# A nanobody at the surface of ribosomal protein uL23

A phenylalanine projecting from a short helix was the most distinctive residue of this site, with side chains from the nanobody's framework and all three CDR loops gathered around its ring. The target was a eukaryotic protein containing the N-terminal domain of large ribosomal subunit protein uL23.

Target sequence: MAPKPAAKVTKGAKDKKADVTAKAKKAALANKKGTAGKSAIKIRTKVHFFRPKTRTYKRDPLYARRSAPRLNKLDHFAVIKFPLTTESAMKKIEDNNTLVFIVETRANKSQIKAAVRKLYEIQADKINTLIRPDGSKKAYVRLTSDYDALDVANKIGII

Starting nanobody: DVQLVESGGGLVQPGGSLRLSCAASGFISGIAKMGWFRQAPGKEREFIGAITVETGITYYEVSEKGRFTISRDNSKNTLYLQMNSLRPEDTAVYYCAALVLYSPAYGERYWGQGTLVTVSS

A model of the two together, with the target as the first chain:
């Protein structure tokens, strides 16, 4: 008389049955309620006006808004004022793969990134800016790993 | 309060060379860098290159690398642009620019009146 292999009730089988039961209960509830409780007209009692969505059209202009282009006052020449060559700036070049510049106060990080890429043919990974006590903006331009700040500094004559 | 006066523009044959000059006067001690721009008819003014006054470091727009050389005579406060291998598409008004720093936080860019360079046969 060989004992039957006991049917193993595994955790997986029990979990599947419970999961199927939960799905069946969800389905039954959905069938039971159907569309009951859903109104074709939604009454809004908030004071806030909800602007109705109306048809929008893609802009298709017949003429340019401006016949002559404006001069960009904050171009690459204006954004980067000069590199810093202080002891601490040189340490940043050696230790942190970072070039230090004095930049236009009105320049944002994106403009600084674009200016450095355009003028020095390097890619910035991260740019930190601060306003010095004298009111100037200092930018720490960390290069990507593809570029060595020491080589770039030597190439452009900072060192 | 810086005045810039360009000179040296004119007519030149394709493949020729031309040297532009830009004399600076006024508050020249505040000049941090000087540069060259150009504007062809119907186009935006485009950057050519610049020089940092204190260090003499030059940098150029990538497309102009090799044909144009920027230099400065510190004793005369004069910026130069040496243009070689000129092409008809280099025809433009060439402008000198200076970035003047009145304080570490405040500076202004000054323009010259421009000098016309025409490259045609």
């Amino acid at each position: 008389m060989a004992p039957k292999p006991a049917a193993k009730v595994t955790k997986g089988a029990k979990d599947k049955k419970a999961d199927v039961t939960a799905k069946a209960k969800k389905a039954a509830l959905a069938n039971k309620k159907g569309t009951a409780g859903k109104s074709a007209i939604k009454i809004r009692t908030k004071v806030h006006f909800f602007r109705p969505k109306t048809r929008t059209y893609k802009r298709d202009p017949l003429y340019a808004r401006r016949s002559a282009p404006r001069l960009n006052k904050l171009d690459h020449f204006a954004v980067i004022k000069f590199p810093l060559t202080t002891e601490s700036a040189m340490k940043k070049i050696e230790d942190n793969n970072t070039l230090v510049f004095i930049v236009e106060t009105r320049a944002n990080k994106s403009q600084i990134k674009a200016a450095v890429r355009k003028l020095y043919e390097i890619q910035a990974d991260k740019i930190n800016t601060l306003i010095r006590p004298d009111g100037s903006k200092k930018a720490y331009v960390r290069l990507t790993s593809d570029y060595d700040a020491l080589d770039v500094a030597n190439k452009i004559g900072i060192i | 309060d810086v005045q810039l006066v360009e000179s040296g523009g004119g007519l030149v044959q394709p493949g020729g060379s031309l040297r532009l000059s830009c004399a600076a006067s006024g508050f020249i001690s505040g000049i941090a860098k000087m540069g060259w721009f150009r504007q062809a008819p119907g186009k935006e003014r485009e950057f050519i290159g610049a020089i940092t006054v204190e260090t003499g470091i030059t940098y150029y727009e990538v497309s102009e690398k090799g044909r144009f050389t920027i230099s400065r005579d510190n004793s005369k406060n004069t910026l130069y642009l040496q243009m070689n291998s000129l092409r008809p598409e280099d025809t433009a008004v060439y402008y000198c620019a200076a970035l003047v720093l009145y304080s570490p936080a405040y500076g202004e860019r000054y323009w010259g009146q421009g000098t016309l360079v025409t490259v045609s046969s």

Every structure was computed, and every verdict on binding came from a prediction rather than a measurement. Residues are numbered sequentially along each chain, not by an antibody scheme, which makes the target's phenylalanine Phe77. Each step made one replacement in the template, meaning the best nanobody so far, and was compared with it. The template changed only where stated.

## CDR3 and the surroundings of the target's Phe77

The first step, A98L, enlarged a CDR3 alanine that only grazed the target's Phe77. The prediction made it a loser for binding by a wide margin. No reliable pose emerged, so the cause could only be inferred: there may have been too little room for a branched side chain.

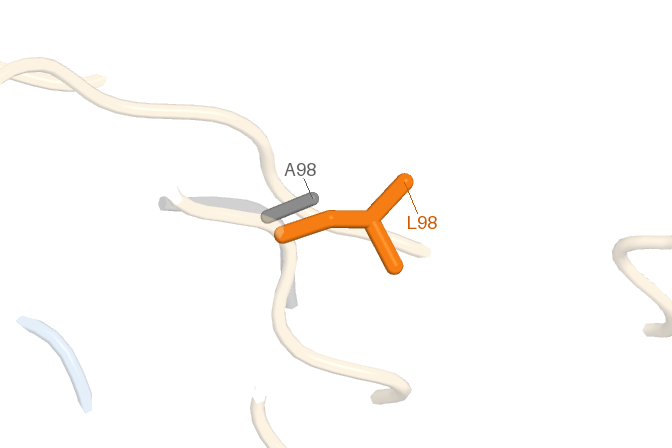
A98L is shown with no target residue near enough to draw, in the close-up colours of gray for the old side chain, orange for the new and blue for the target. These views use one predicted model apiece and draw its polar contacts as dashes; the text follows the consensus of the predictions, so the two can differ.

Further along CDR3, A105L replaced an alanine that rested against the target's Gly135. The binder bearing it was predicted to engage the target less tightly than the template did. Its placement was uncertain, but glycine lets a partner approach the backbone closely, and a methyl group plausibly suited that spacing better than leucine.

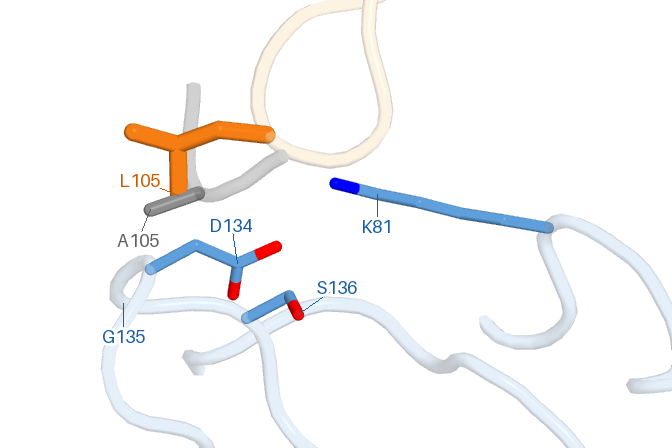
A105L is shown with the target's Lys81, Asp134, Gly135 and Ser136.

A98K put a long, positively charged side chain in place of the alanine at the fringe of the target's Phe77. Relative to the template, predicted binding deteriorated sharply, and the complex could not be modelled with confidence. Since leucine and lysine differ in polarity yet fared alike, size was the likelier problem.

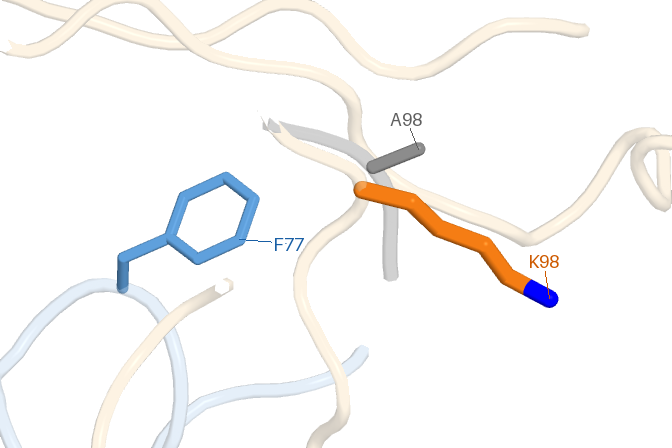
A98K is laid onto the template's pose beside the target's Phe77.

K33A shortened a CDR1 lysine that lay against the target's Phe77 and hydrogen-bonded to the backbone of that residue and Ile80. With this replacement, the binder was expected to bind far less tightly. No dependable pose was found. A lysine's ammonium group can donate hydrogen bonds to neighbouring carbonyl oxygens, and alanine presumably forfeited both those bonds and the packing.

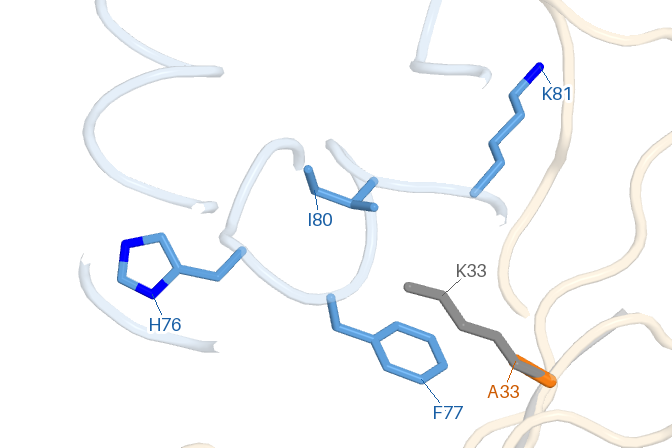
K33A is laid onto the template's pose among the target's His76, Phe77, Ile80 and Lys81.

## The target's acidic side chains and exposed backbone

G107S added a hydroxyl-bearing side chain at a CDR3 glycine that had no lasting contact with the target. The model indicated improved binding, and the variant became the template. Ser107 formed a hydrogen bond to the target's Glu104, whose carboxylate is a good acceptor. That bond probably helped, although serine may also have made the loop less flexible.

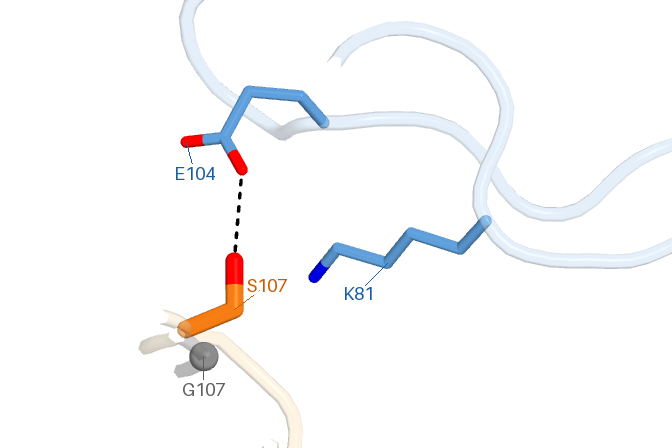
G107S is shown with the target's Lys81 and Glu104.

K33M replaced the lysine that, in this template, bonded to the backbone of the target's Phe77 and Ile80 and touched Phe77 and Lys81. It counted as a heavy loser for predicted binding and gave no trustworthy pose. Methionine offers much of lysine's length without its charge or donor group, which suggested that reach alone was insufficient.

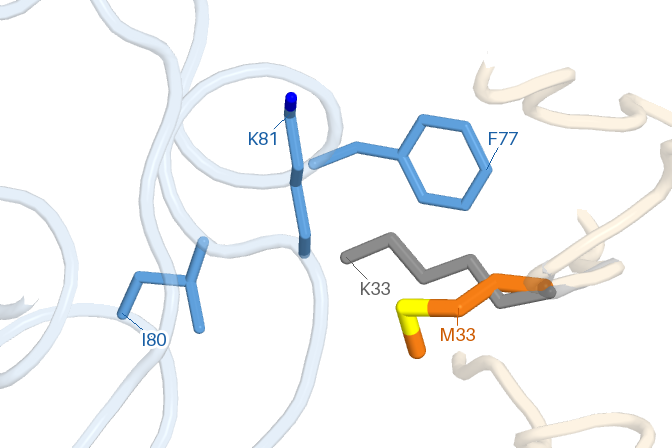
K33M is laid onto the template's pose with the target's Phe77, Ile80 and Lys81.

R109Y exchanged a CDR3 arginine that formed a salt bridge with the target's Asp75, hydrogen-bonded to the backbone of Lys73 and leaned on Phe77. The resulting binder was predicted to hold the target less tightly than the template did. Tyr109 hydrogen-bonded to Asp75 and met Phe77 and Ala78, but lacked the bond to Lys73. A neutral hydroxyl was apparently only a partial substitute for arginine's charged tip.

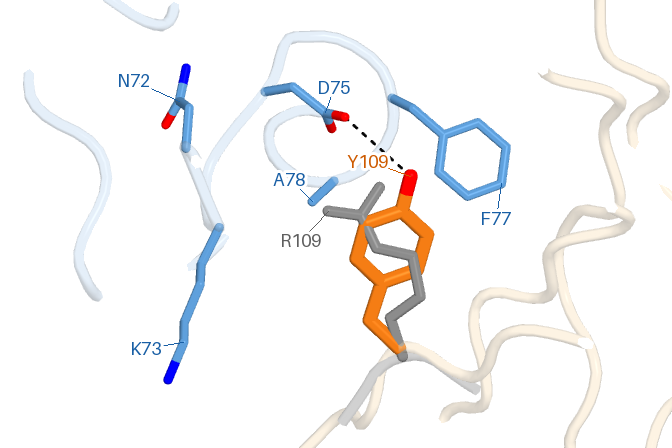
R109Y is shown with the target's Asn72, Lys73, Asp75, Phe77 and Ala78.

A32N introduced an amide at a CDR1 alanine that had no consistent partner on the target. Computed binding improved over the template, and the replacement was carried forward with G107S. Asn32 hydrogen-bonded to the backbone of the target's Lys81, the likeliest source of the gain. Elsewhere, the binder's Glu44, Arg45 and Tyr59 picked up contacts with the target's Pro69, Leu71 and His76, respectively, while its Ile57 lost touch with Gly157 and its Leu99 with Lys81.

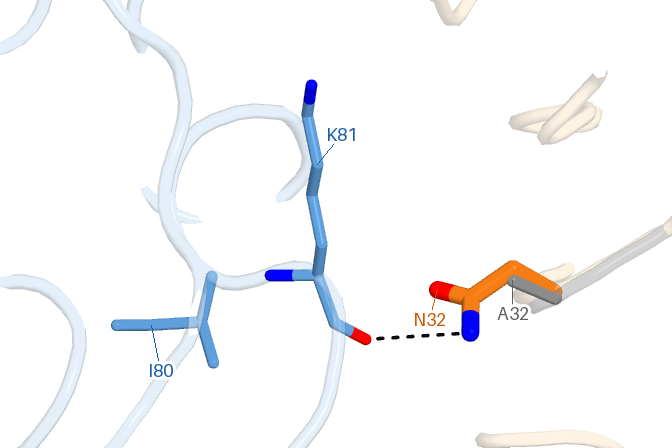
A32N is shown with the target's Ile80 and Lys81, the previous binder laid onto the new pose.

## The target's helices and the neighbouring strand

Y59F removed the hydroxyl from a CDR2 tyrosine that lay against the target's His76, Lys118 and Leu119. With Y59F, the binder was expected to bind less tightly. Phe59 kept Leu119 and reached Tyr120, but left His76 and Lys118, and the binder's Phe47 also lost His76. The hydroxyl had shown no hydrogen bond to the target, so it may instead have helped orient the ring.

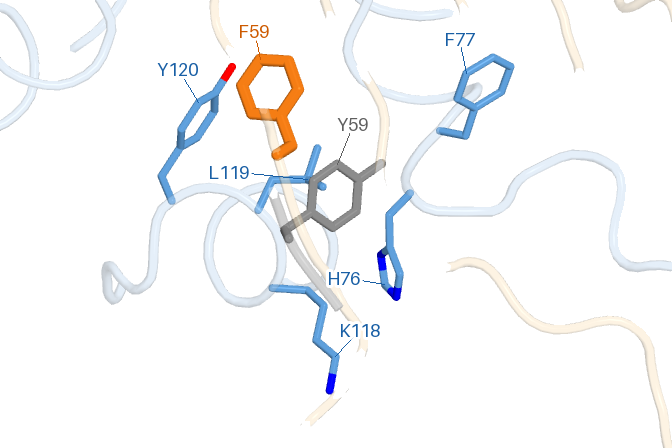
Y59F is shown with the target's His76, Phe77, Lys118, Leu119 and Tyr120.

K33L substituted a branched hydrocarbon for the lysine, which now bonded to the backbone of the target's His76, Phe77 and Ile80 and still touched Phe77. The model returned severely impaired binding, with no well-defined pose. Alanine, methionine and leucine all lack the ammonium group, so its bonds to the backbone seemed to be what this position required.

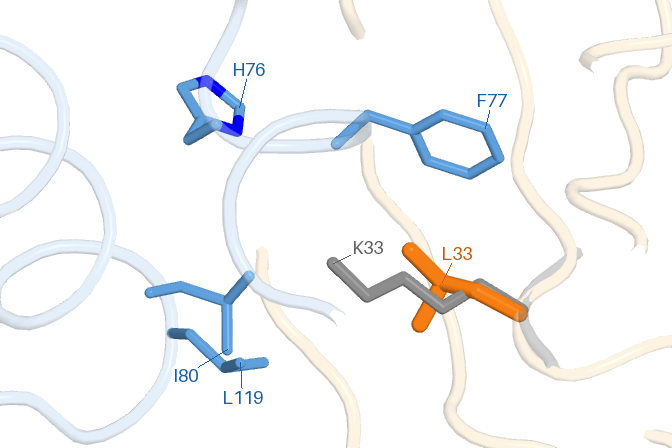
K33L is laid onto the template's pose with the target's His76, Phe77, Ile80 and Leu119.

R109N placed a short, neutral amide where arginine paired with the target's Asp75 and rested on Phe77. Against the template, predicted binding deteriorated greatly. Asn109 made no persistent contact, and the pose shifted. The binder's Asn32 lost its bond to the target's Lys81, and its Glu44 and Arg45 parted from Pro69 and Leu71, although its Tyr59 gained Tyr120. Asparagine was probably too short to perform either of arginine's roles.

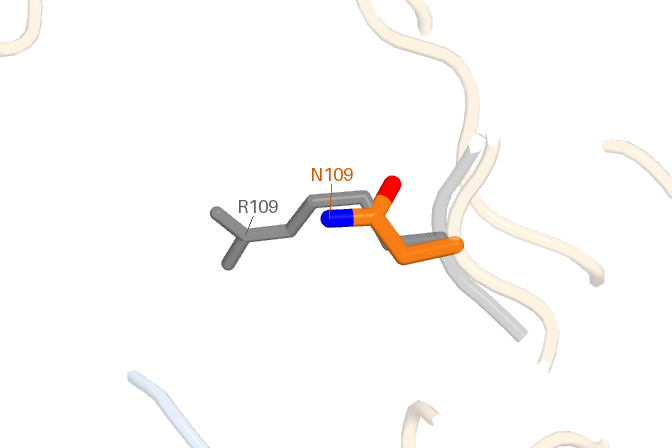
R109N is shown with the previous binder laid onto the new pose and no target residue near enough to draw.

L101Y put a phenol ring in place of a CDR3 leucine nestled against the target's Lys81 and Phe82. By prediction, it was a decided loser for binding, far behind the template. Tyr101 retained only Lys81. The binder's Asn32 bond and its Glu44 and Arg45 contacts disappeared, while its Lys33, Glu61 and Val62 gained contacts with the target's Lys81, His76 and Glu121, respectively. The longer, rigid ring may have fitted the strand poorly and disturbed the wider interface.

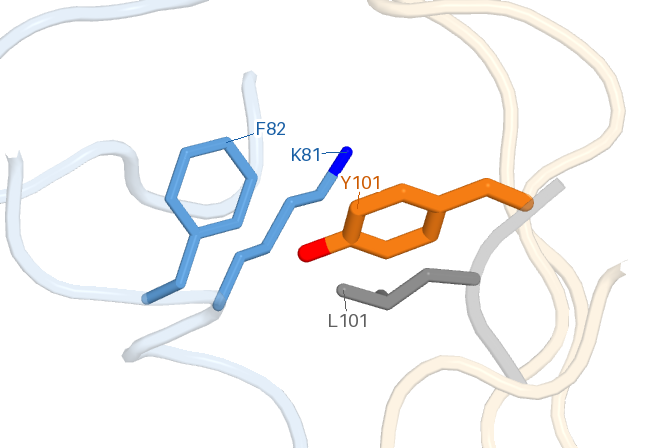
L101Y is shown with the target's Lys81 and Phe82.

R109T brought a small, branched side chain to the position where arginine spanned the target's Asp75 and Phe77. The binder bearing it was modelled as engaging the target far less tightly than the template did. Thr109 still touched Phe77 but had no link to Asp75, and contacts with the target's Pro69, Leu71 and His76 were lost elsewhere. Tyrosine, the least damaging replacement here, was also the only one to reach Asp75, suggesting that this interaction mattered.

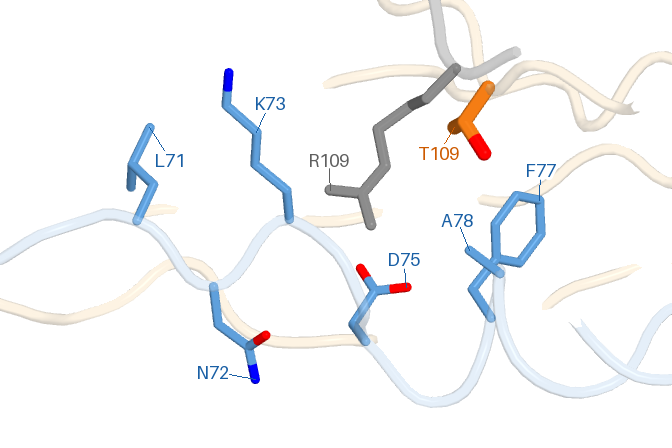
R109T is shown with the target's Leu71, Asn72, Lys73, Asp75, Phe77 and Ala78.

## The pocket lining and the CDR2 edge

A97E introduced an acidic side chain at the base of CDR3, where alanine touched the target's Phe77. With it, the binder was expected to bind much less tightly. Glu97 still met the ring, but the binder's Arg109 no longer did. Burying a carboxylate beside a nonpolar ring is costly, and the added bulk may also have crowded the pocket.

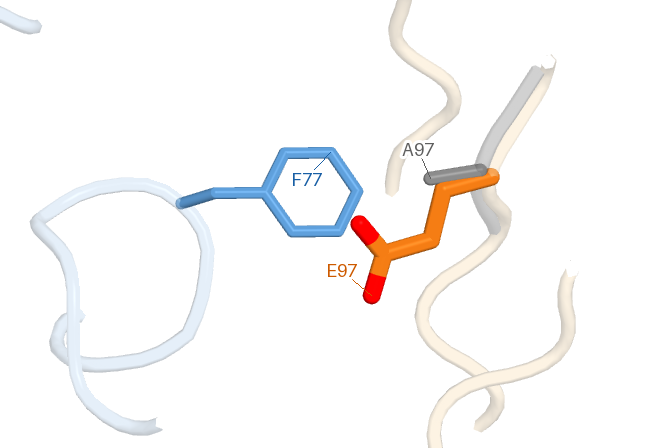
A97E is shown with the target's Phe77.

I57F placed an aromatic ring at a CDR2 isoleucine whose only partner in the template was the target's Ile156. The calculation gave improved binding, and I57F joined G107S+A32N in the template. Phe57 kept Ile156 and also reached the target's Tyr120 and Lys155. Its broad face probably covered more of the patch formed by the tyrosine ring, the isoleucine and the lysine's hydrocarbon stem.

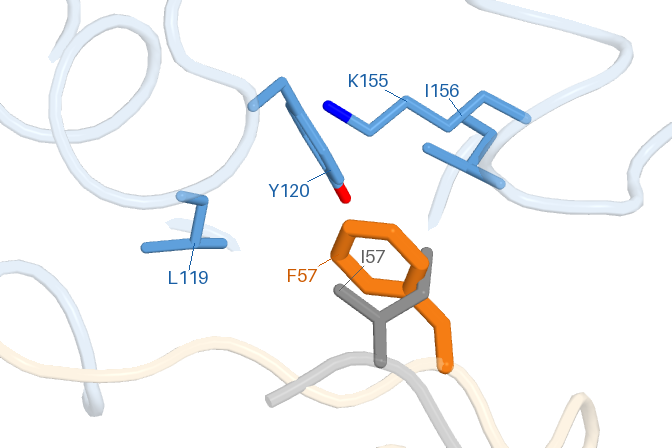
I57F is shown with the target's Leu119, Tyr120, Lys155 and Ile156.

G35D added a carboxylate at a CDR1 glycine that lightly brushed the target's Phe77. It ranked as a heavy loser for predicted binding. No credible pose was available to explain this, but glycine may have left room for the ring that aspartate filled with an unpaired charge.

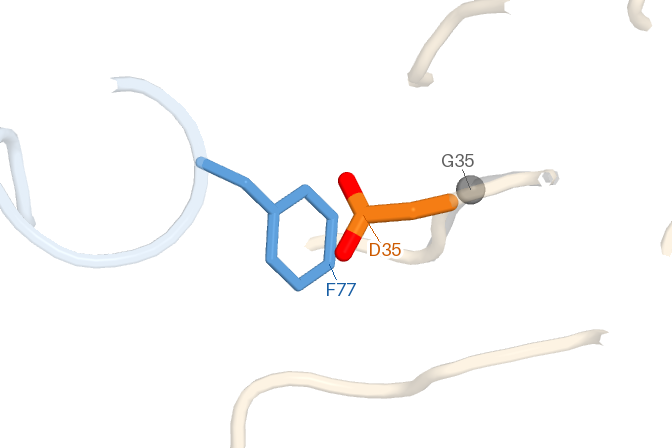
G35D is laid onto the template's pose beside the target's Phe77.

F57V put a small aliphatic side chain in place of the ring that lay across the target's Tyr120, Lys155 and Ile156. This binder was predicted to engage the target less tightly than the template did. Val57 reached only Ile156, as isoleucine had. The binder's Tyr59 also lost the target's His76, while its Pro104 gained Asp134. Both aliphatic residues appeared too small to span the patch.

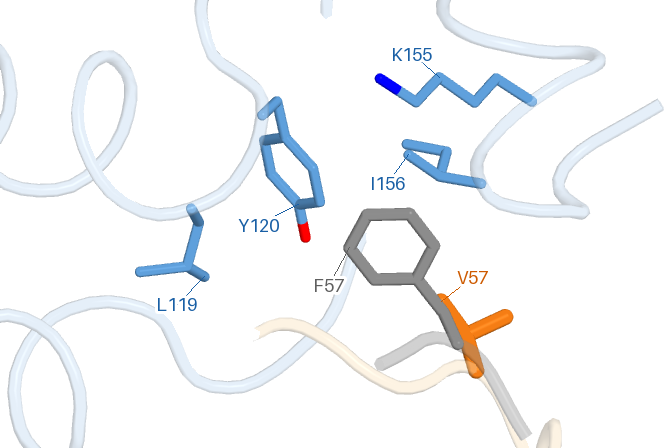
F57V is shown with the target's Leu119, Tyr120, Lys155 and Ile156.

## The assembled interface

The best design of the series carried A32N+I57F+G107S. Its predicted binding was far better than that of the starting nanobody, and its interface was modelled with confidence.

Final nanobody: DVQLVESGGGLVQPGGSLRLSCAASGFISGINKMGWFRQAPGKEREFIGAITVETGFTYYEVSEKGRFTISRDNSKNTLYLQMNSLRPEDTAVYYCAALVLYSPAYSERYWGQGTLVTVSS

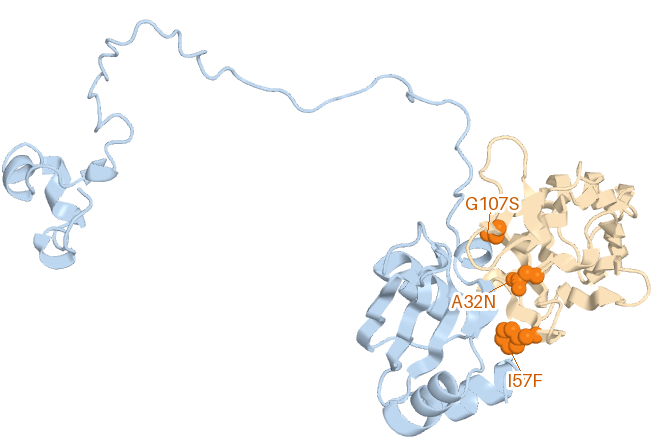
The whole final complex is shown with the target pale blue, the binder pale orange and the side chains changed by A32N+I57F+G107S as orange spheres.

The predictions favored a close, largely nonpolar fit around the target's Phe77, supplied by the binder's Phe37, Ala50, Ala97 and Leu99, of which only Ala97 was varied. Small residues were preferred at binder positions 35, 97 and 98 near the ring, and at 105 opposite the target's Gly135. Two long, positively charged binder residues combined packing on the ring with polar interactions: Lys33 with the target's backbone, and Arg109 with its Asp75.

Around that centre, the predictions favored an amide at binder position 32 for the backbone of the target's Lys81, and a small hydroxyl-bearing residue at 107 for Glu104. They preferred an aromatic ring at 57 across the target's Tyr120, Lys155 and Ile156, tyrosine over phenylalanine at 59, and leucine over tyrosine at 101 against Lys81 and Phe82. The changes to avoid, on these predictions, were added bulk or charge at the small positions, neutral substitutes for Lys33 or Arg109, and a smaller side chain at 57.